Mutating a nanobody against a YpoC-like protein

The target is a YpoC-like domain-containing protein from Sporosarcina, possibly just one domain of it: MNRFSKDLLKPYFEPWDNVKEAIEQMYEENNPGKIEQMEQSIQQYIQLLEYGGTEINDLTGKNEYILLPLNGSERLEFIKKQIHSRYAFVQLSALFDETRKKAARLSVTH

The starting binder is a nanobody, numbered sequentially along its chain: EVQLVESGGGVVQPGGSLRLSCVASRIIKRLLVAAWYRQTPGNQRDWLATINILGVKSYADSVKGRFTVSRDNAKNTVYLQMNSLRPEDTALYYCRDMKTGYWGQGTLVTVSS

Here is the predicted structure of the unmutated complex.
């Protein structure tokens, strides 16, 4: 079972999957509780990236998270800076979904 | 069908304490994110506290330091410990499942001499 298998990644996705609908509801209602839930979810996303590991990008020479999607660093900074905006939730949701798809592709090609 | 049952309300003197409970019924297998609200006549329901399944908590400024939210996952139950109660804490208190948006029926807290 490779490190990108669905079973090994479940503990890294499950916390988000458990809370995302509640967070969406909180943004729709402008509930202040959304902030702590989003901050914890951002930390869970970073833990997922850390589990996925890093590799050197041959084009840039930089060490980059394997599971981080296209423009992921800039998108993550937007989420942190604009956490009061519902669009931060939309972007974090997109990052989780894109990382899930990237991991699925890597699990087959490993 | 979602059902939430609040309990523990009652009459208490100023400075006293109460512990509210919210039990999720058999339709809700796990109460993933729960919140406490309260309502006085003529007003909207005010958010008080939120707790998720992992124990991540948040509080409204009006109750921070006096109220504590907690949970017992084995009992699918969320609690609100209310200390240093004041007459202005008199309200109908609601538990809410934040995933489904469903409300309990409420439990009355009266703080008076």
């Amino acid at each position: 079972m490779n490190r990108f298998s669905k079973d090994l990644l479940k503990p890294y996705f499950e916390p988000w999957d458990n809370v995302k609908e509640a967070i969406e509801q909180m943004y729709e209602e402008n509930n202040p509780g959304k902030i702590e839930q989003m901050e914890q979810s951002i930390q869970q996303y970073i833990q997922l990236l850390e589990y996925g590991g890093t590799e050197i990008n041959d084009l840039t020479g930089k060490n980059e998270y394997i599971l981080l999607p296209l423009n992921g660093s800039e998108r993550l900074e937007f989420i942190k800076k604009q956490i009061h905006s519902r669009y931060a939730f939309v972007q974090l949701s997109a990052l989780f979904d894109e990382t899930r798809k990237k991991a699925a592709r890597l699990s087959v090609t490993h | 069908e979602v059902q939430l049952v609040e309990s523990g309300g009652g009459v208490v003197q100023p400075g006293g304490s109460l512990r509210l409970s919210c039990v999720a019924s058999r339709i809700i297998k796990r109460l993933l994110v729960a919140a406490w609200y309260r309502q006085t006549p003529g007003n909207q329901r005010d958010w008080l506290a939120t707790i998720n399944i992992l124990g991540v908590k948040s509080y409204a400024d009006s109750v921070k330091g006096r109220f504590t939210v907690s949970r017992d996952n084995a009992k699918n139950t969320v609690y609100l410990q209310m200390n240093s109660l004041r007459p202005e804490d008199t309200a109908l208190y609601y538990c809410r499942d934040m995933k489904t948006g469903y409300w309990g029926q409420g439990t009355l807290v009266t703080v008076s001499s």

All structures here, and all verdicts on whether a mutation helps or harms binding, are computed rather than measured.

What does Asn52Leu/Lys99Ile do to the binder? Predicted binding is far weaker. In the starting design, Asn52 in CDR2 hydrogen-bonds to target Gln37, and Lys99 in CDR3 rests against target Glu21. The variant cannot be placed reliably on the target, perhaps because two hydrocarbon side chains make poor partners for these polar residues.

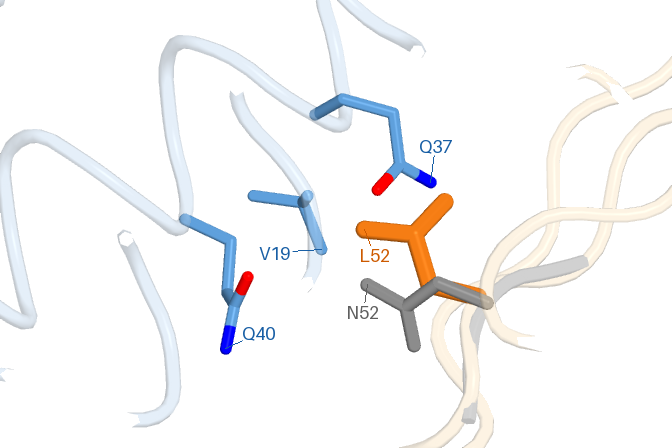
Asn52Leu overlaid on the earlier design's pose near target Val19, Gln37 and Gln40, with the old side chain gray, the new one orange and the target blue. Here and below, any dashes link polar atoms that lie close in one sampled model; the text goes by what most predictions agree on, which may be fewer bonds.

How does Val56Ser/Arg96His fare? It ranks far worse, with no dependable pose. Val56 in CDR2 lies against target Glu36 and Gln40, while Arg96 in CDR3 forms a salt bridge with target Glu29. Serine offers less packing surface, and histidine is shorter than arginine and mostly uncharged, so either could be responsible.

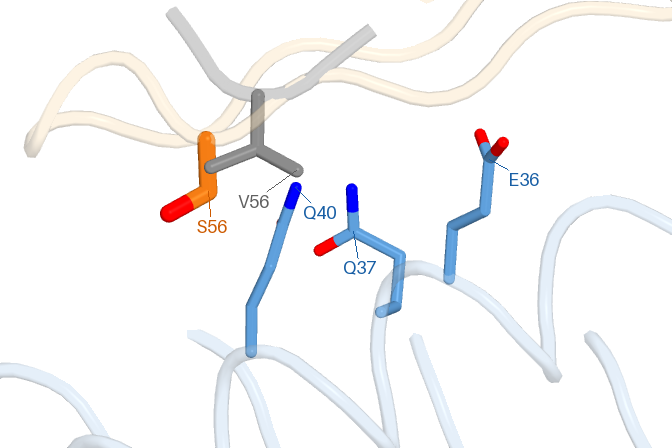
Val56Ser beside target Glu36, Gln37 and Gln40.

What about Thr50Lys/Asn52Gly, both in CDR2? This is a much poorer predicted binder, and its position on the target is uncertain. Thr50 only grazes target Met26, Asn31, Gly33 and Gln37. A long, charged lysine may be hard to fit among them, and glycine gives up the side chain that bonds to Gln37.

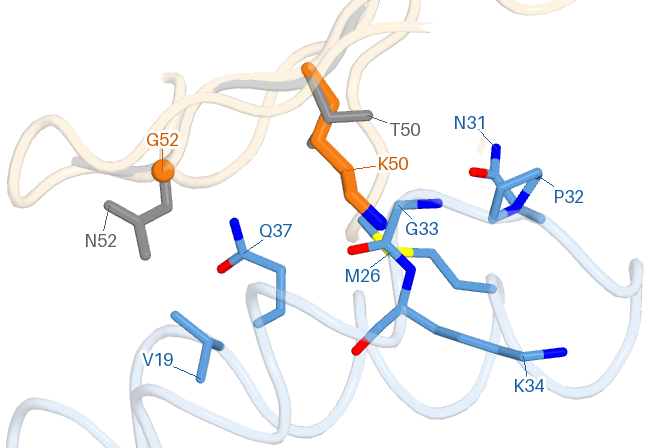
Thr50Lys/Asn52Gly overlaid on the earlier pose, near target Met26, Asn31, Gly33 and Gln37.

How does the CDR2 pair Ile53Leu/Ser58Asn compare? It ranks far worse. Residue 53 brushes target Asn18 either way. Ser58 touches target Glu36, and the larger asparagine also reaches Gly33, but binder Val56 loses its packing with Glu36 and its backbone hydrogen bond to target Gln37. The extra bulk may be nudging the loop out of place.

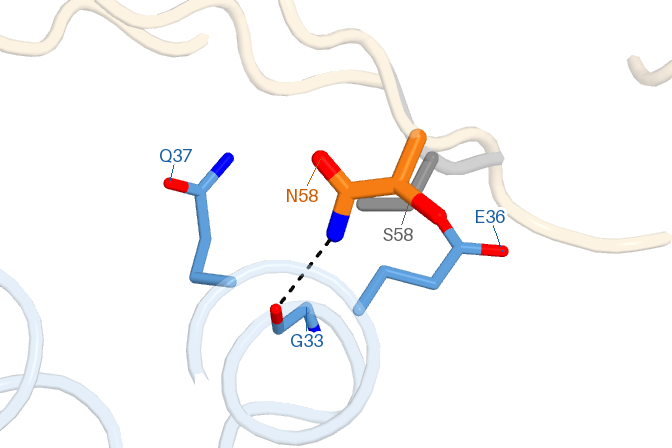
Ser58Asn with target Gly33, Glu36 and Gln37.

What follows from Leu32Gly/Ser58Ile? Predicted binding is much weaker, and no trustworthy pose emerges. Glycine removes the CDR1 side chain that packs against target Asn18, while isoleucine puts a branched hydrophobic group where serine met target Glu36. Their effects cannot be separated here.

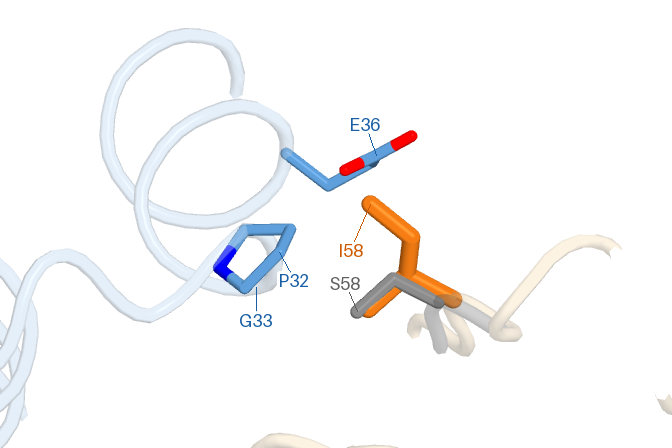
Ser58Ile overlaid on the earlier pose, by target Pro32, Gly33 and Glu36.

And Ser58Arg/Gly101Arg? The variant ranks far worse and has no reliable placement. An arginine at 58 might seem a natural partner for target Glu36, but it needs much more room than serine. So does one replacing Gly101, a CDR3 residue that skims target Gln25. Crowding may outweigh any attraction between charges.

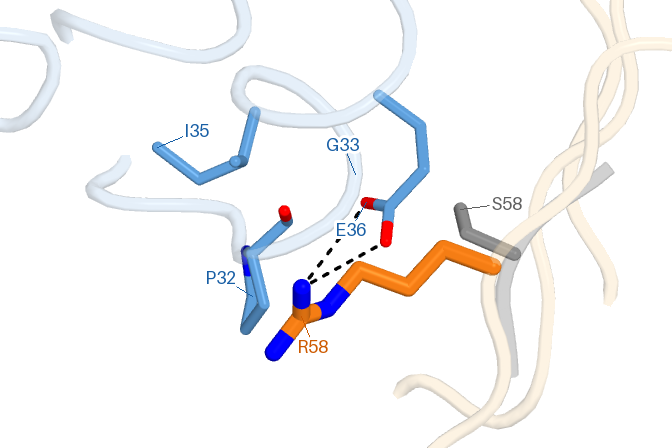
Ser58Arg near target Pro32, Gly33, Ile35 and Glu36.

Does Leu32Phe/Leu54Val make a difference? The ranking is about the same, and the starting design remains the best so far. Phenylalanine covers target Asn18 as leucine did. In CDR2, Leu54 only brushes target Pro15 and Gln40, and valine keeps the light touch on Gln40. Both positions appear to tolerate these hydrophobic exchanges.

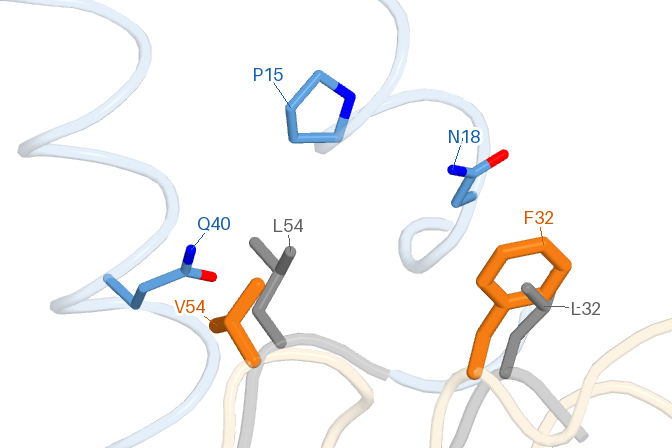
Leu32Phe/Leu54Val with target Pro15, Asn18 and Gln40.

Where does Leu32Val/Val56Ile land? It is a poorer predicted binder. Val32 touches target Val19 as well as Asn18, and Ile56 retains the contacts with target Glu36, Gln37 and Gln40. Binder Met98 loses its packing on target Met26 while binder Thr50 gains it, but that also happened in the previous variant, so the contacts do not explain the decline.

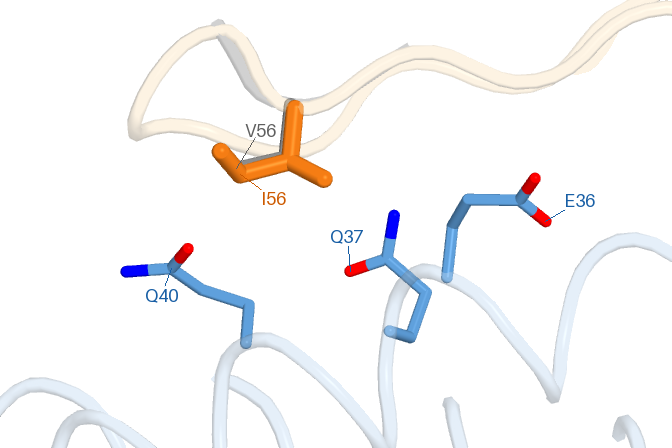
Val56Ile against target Glu36, Gln37 and Gln40.

What happens with Arg96Lys/Met98Val in CDR3? Predicted binding is essentially unchanged, and the mutations are not kept. Lysine preserves the salt bridge to target Glu29, and valine packs against target Ala22 and Met26 as methionine did. This suggests that a positive charge with enough reach matters more at 96 than arginine itself.

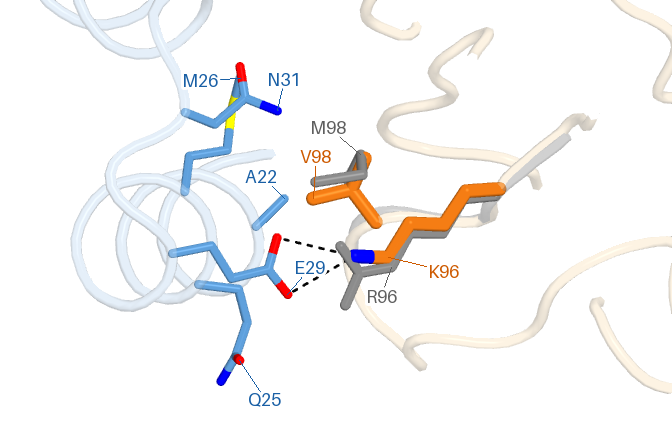
Arg96Lys/Met98Val with target Ala22, Gln25, Met26, Glu29 and Asn31.

What is the effect of Asn52Ser/Met98Leu? It ranks worse. The shorter serine loses the hydrogen bond to target Gln37 and has only faint contact with it and Val19. Leucine still meets target Met26 but no longer Ala22. Binder Val56 gains packing against Gln37, apparently too little to compensate.

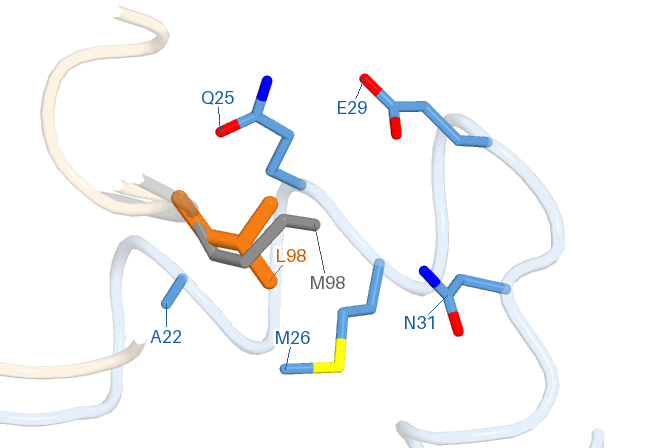
Met98Leu near target Ala22, Gln25, Met26, Glu29 and Asn31.

How does Val33Ile/Arg96Gly perform? Predicted binding is far weaker, with no pose that can be trusted. Val33 in CDR1 sits against target Val19 and Ala22, where isoleucine needs a little more space. Glycine cannot form the salt bridge to target Glu29, a plausible cause, though crowding at 33 may contribute.

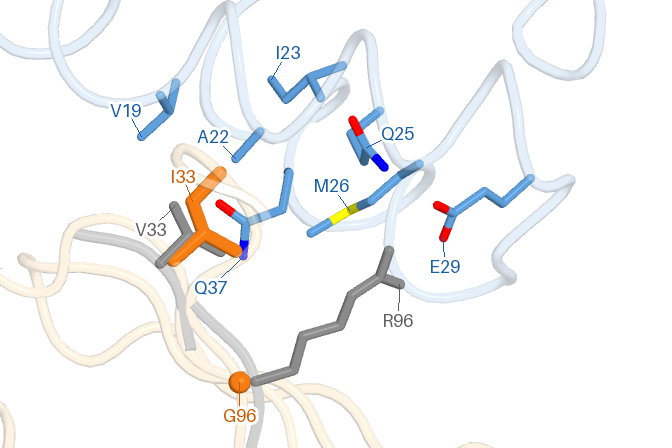
Val33Ile/Arg96Gly overlaid on the earlier pose, near target Val19, Ala22, Met26 and Glu29.

What comes of Val56Lys/Lys57Leu in CDR2? This is a far poorer predicted binder. Lys56 keeps valine's packing against target Glu36 and Gln40 and the backbone bond to Gln37, but gains no salt bridge. Residue 57 hardly reaches Glu36 before or after. These similar contacts leave the large drop unexplained.

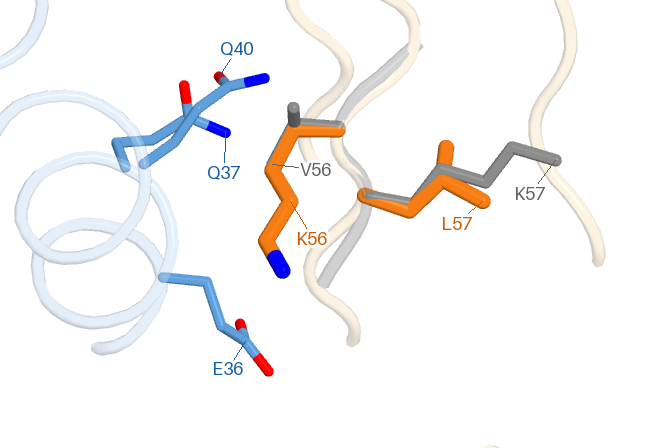
Val56Lys/Lys57Leu beside target Glu36, Gln37 and Gln40.

What does Arg30Asp/Leu54Trp bring? It ranks worse. Tryptophan packs against target Pro15, Asn18 and Val19, making more contact than leucine did. In CDR1, Arg30 lightly touched target Glu14 and Asn18, whereas aspartate has no lasting contact. Reversing the charge near Glu14 may be costly, or the large ring may fit awkwardly.

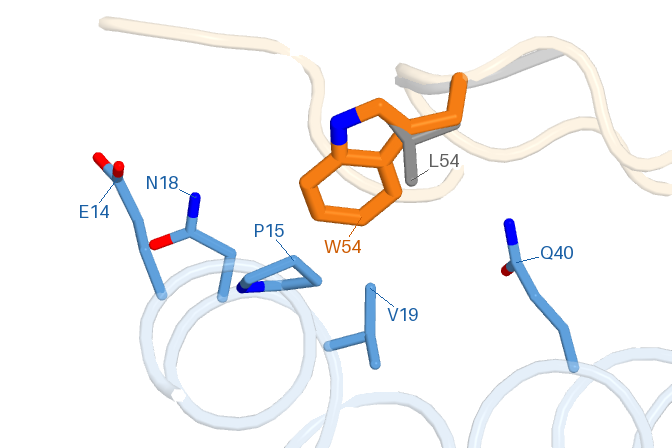
Leu54Trp with target Glu14, Pro15, Asn18, Val19 and Gln40.

How about Leu32Thr/Arg96Ser? Predicted binding is much weaker, and the pose is uncertain. Threonine offers less hydrophobic surface to target Asn18, and serine cannot form a salt bridge with target Glu29. Every variant lacking a positive charge at 96 has ranked far worse, although each carried a second mutation.

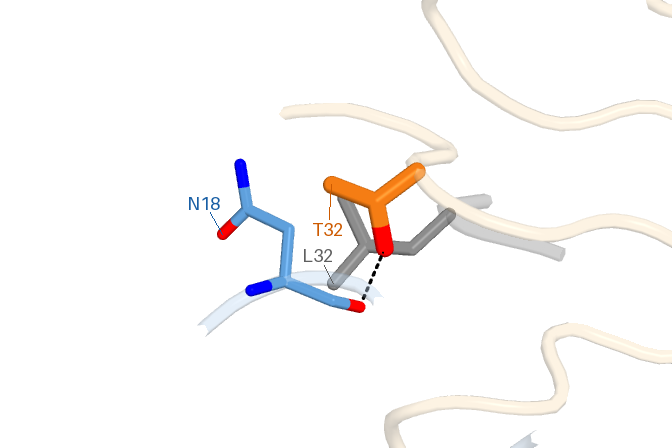
Leu32Thr next to target Asn18.

What does Leu54Glu/Ser58Gly do? It ranks better and becomes the best design so far. Glu54 only grazes target Pro15, Gly58 gives up most of serine's contact with target Glu36, and binder Asn52 gains packing against target Val19. Since larger residues at 58 fared badly, glycine may be letting CDR2 settle, but glutamate could also help by replacing a largely unused hydrophobic side chain.

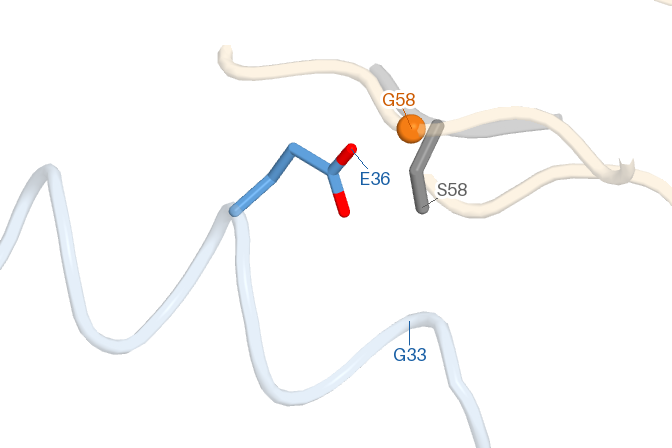
Ser58Gly by target Gly33 and Glu36.

With those mutations in place, what does Thr50Asn/Lys99Arg add? Predicted binding is stronger, so both are carried forward. Where threonine made only glancing contacts, Asn50 hydrogen-bonds to the backbone of target Gly33. Arg99 still lies against target Glu21, though without the salt bridge Lys99 had in the preceding design. The new hydrogen bond is the likelier explanation, but neither mutation was tried alone.

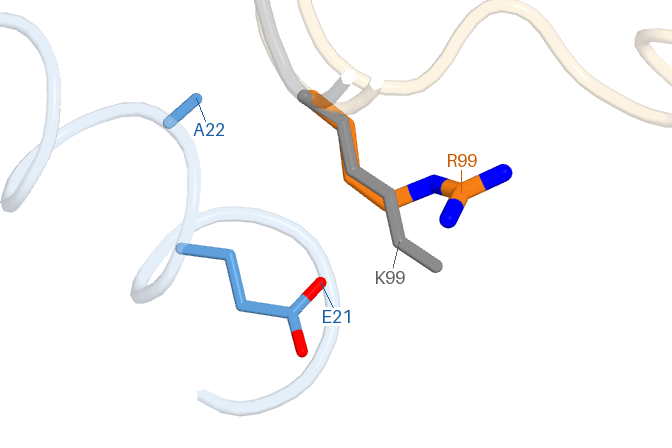
Lys99Arg with target Glu21 and Ala22.

How does Gly58Lys/Arg99Pro compare with the best design so far? It ranks far worse and cannot be docked with confidence. Lysine brings bulk back to the spot beside target Glu36. Proline removes the positive side chain lying against target Glu21 and constrains the CDR3 backbone. Either could disrupt the fit.

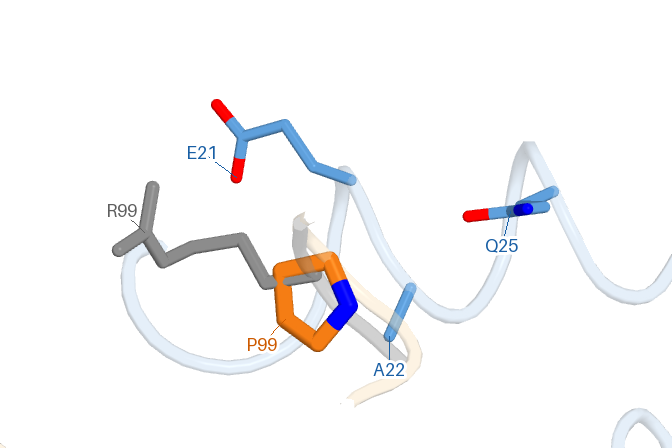
Arg99Pro near target Glu21, Ala22 and Gln25.

What is the result of Asn52Ser/Met98Gln? It is a better predicted binder and becomes the best design so far. Met98 has only loose contacts in the preceding design, whereas Gln98 packs against target Ala22 and Met26 and hydrogen-bonds to Glu29. The backbone of binder Arg99 also gains a bond to target Gln25. Ser52 again loses the hydrogen bond to target Gln37, but binder Asn50 now supplies one. That may be why serine is acceptable here, although it ranked worse alongside Thr50 and Leu98.

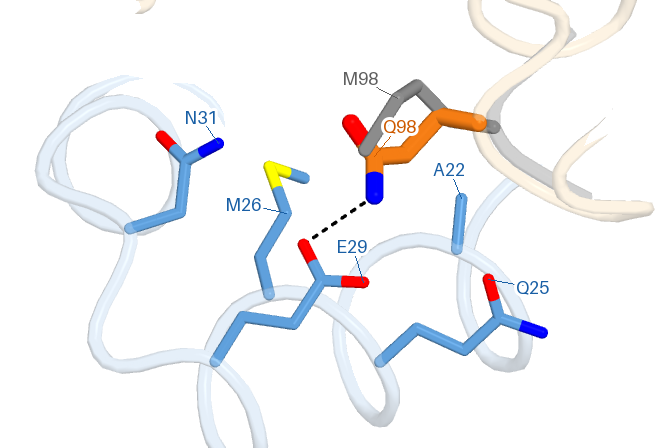
Met98Gln with target Ala22, Gln25, Met26, Glu29 and Asn31.

What happens with Asn50Asp/Gly58Leu? Predicted binding is far weaker, and the binder is modelled on a different part of the target. Asp50 now bonds to target Tyr87 and Gln91, and Leu58 rests against target Arg75 and Phe78. Aspartate lacks the amide that let asparagine donate a hydrogen bond to the backbone of target Gly33, and leucine again enlarges position 58. Either might make the original site less favorable.

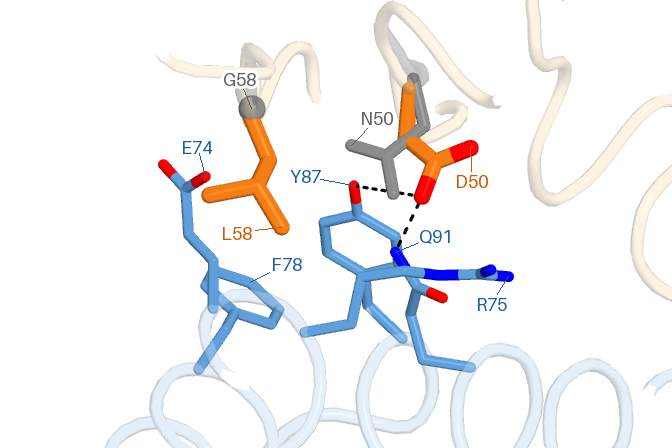
Asn50Asp/Gly58Leu, with the old binder overlaid on the new pose, near target Glu74, Arg75, Phe78, Tyr87 and Gln91.

The best design overall carries Thr50Asn/Asn52Ser/Leu54Glu/Ser58Gly/Met98Gln/Lys99Arg. It ranks far better than the start and has a confidently predicted interface: EVQLVESGGGVVQPGGSLRLSCVASRIIKRLLVAAWYRQTPGNQRDWLANISIEGVKGYADSVKGRFTVSRDNAKNTVYLQMNSLRPEDTALYYCRDQRTGYWGQGTLVTVSS

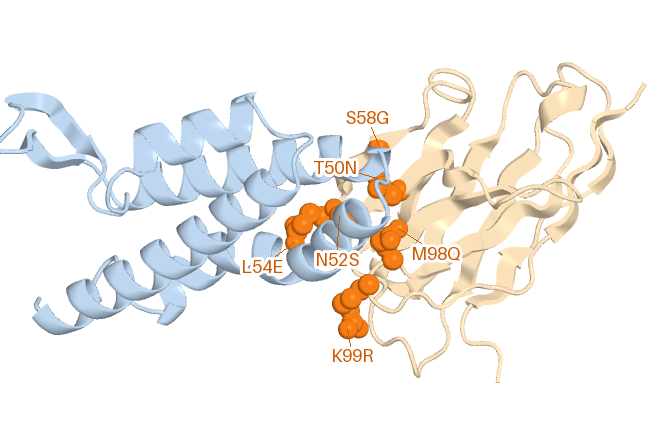
The whole final complex, with the target pale blue, the binder pale orange and the side chains that differ from the start as orange spheres.

On this mostly helical site, the predictions favor a binder that pairs with the target's acidic and polar groups. In CDR3, that means arginine or lysine at 96 for target Glu29, and glutamine at 98 to bond to the same residue while covering Ala22 and Met26. A positive residue at 99 faces target Glu21, and Arg99 forms a salt bridge with it in the final model. In CDR2, asparagine at 50 links target Gly33 and Gln37, with serine at 52 acceptable beside it. Valine is favored at 56 against target Gln37 and Gln40, glycine at 58, and glutamate suits 54 beside target Pro15.

Hydrophobic packing comes from leucine or phenylalanine at 32 against target Asn18, Ile53 against the same residue, and Val33 against target Val19 and Ala22. In the framework, Tyr37 bonds to target Asn31 and Trp47 covers Asn31, Pro32 and Gly33, though neither was mutated.

The predictions argue against anything larger than serine at 58, loss of the positive charge at 96 or 99, a charged residue at 50, a small residue at 32 and replacement of Val56. Because the mutations came in pairs, these are patterns across variants, and no single mutation's effect is established.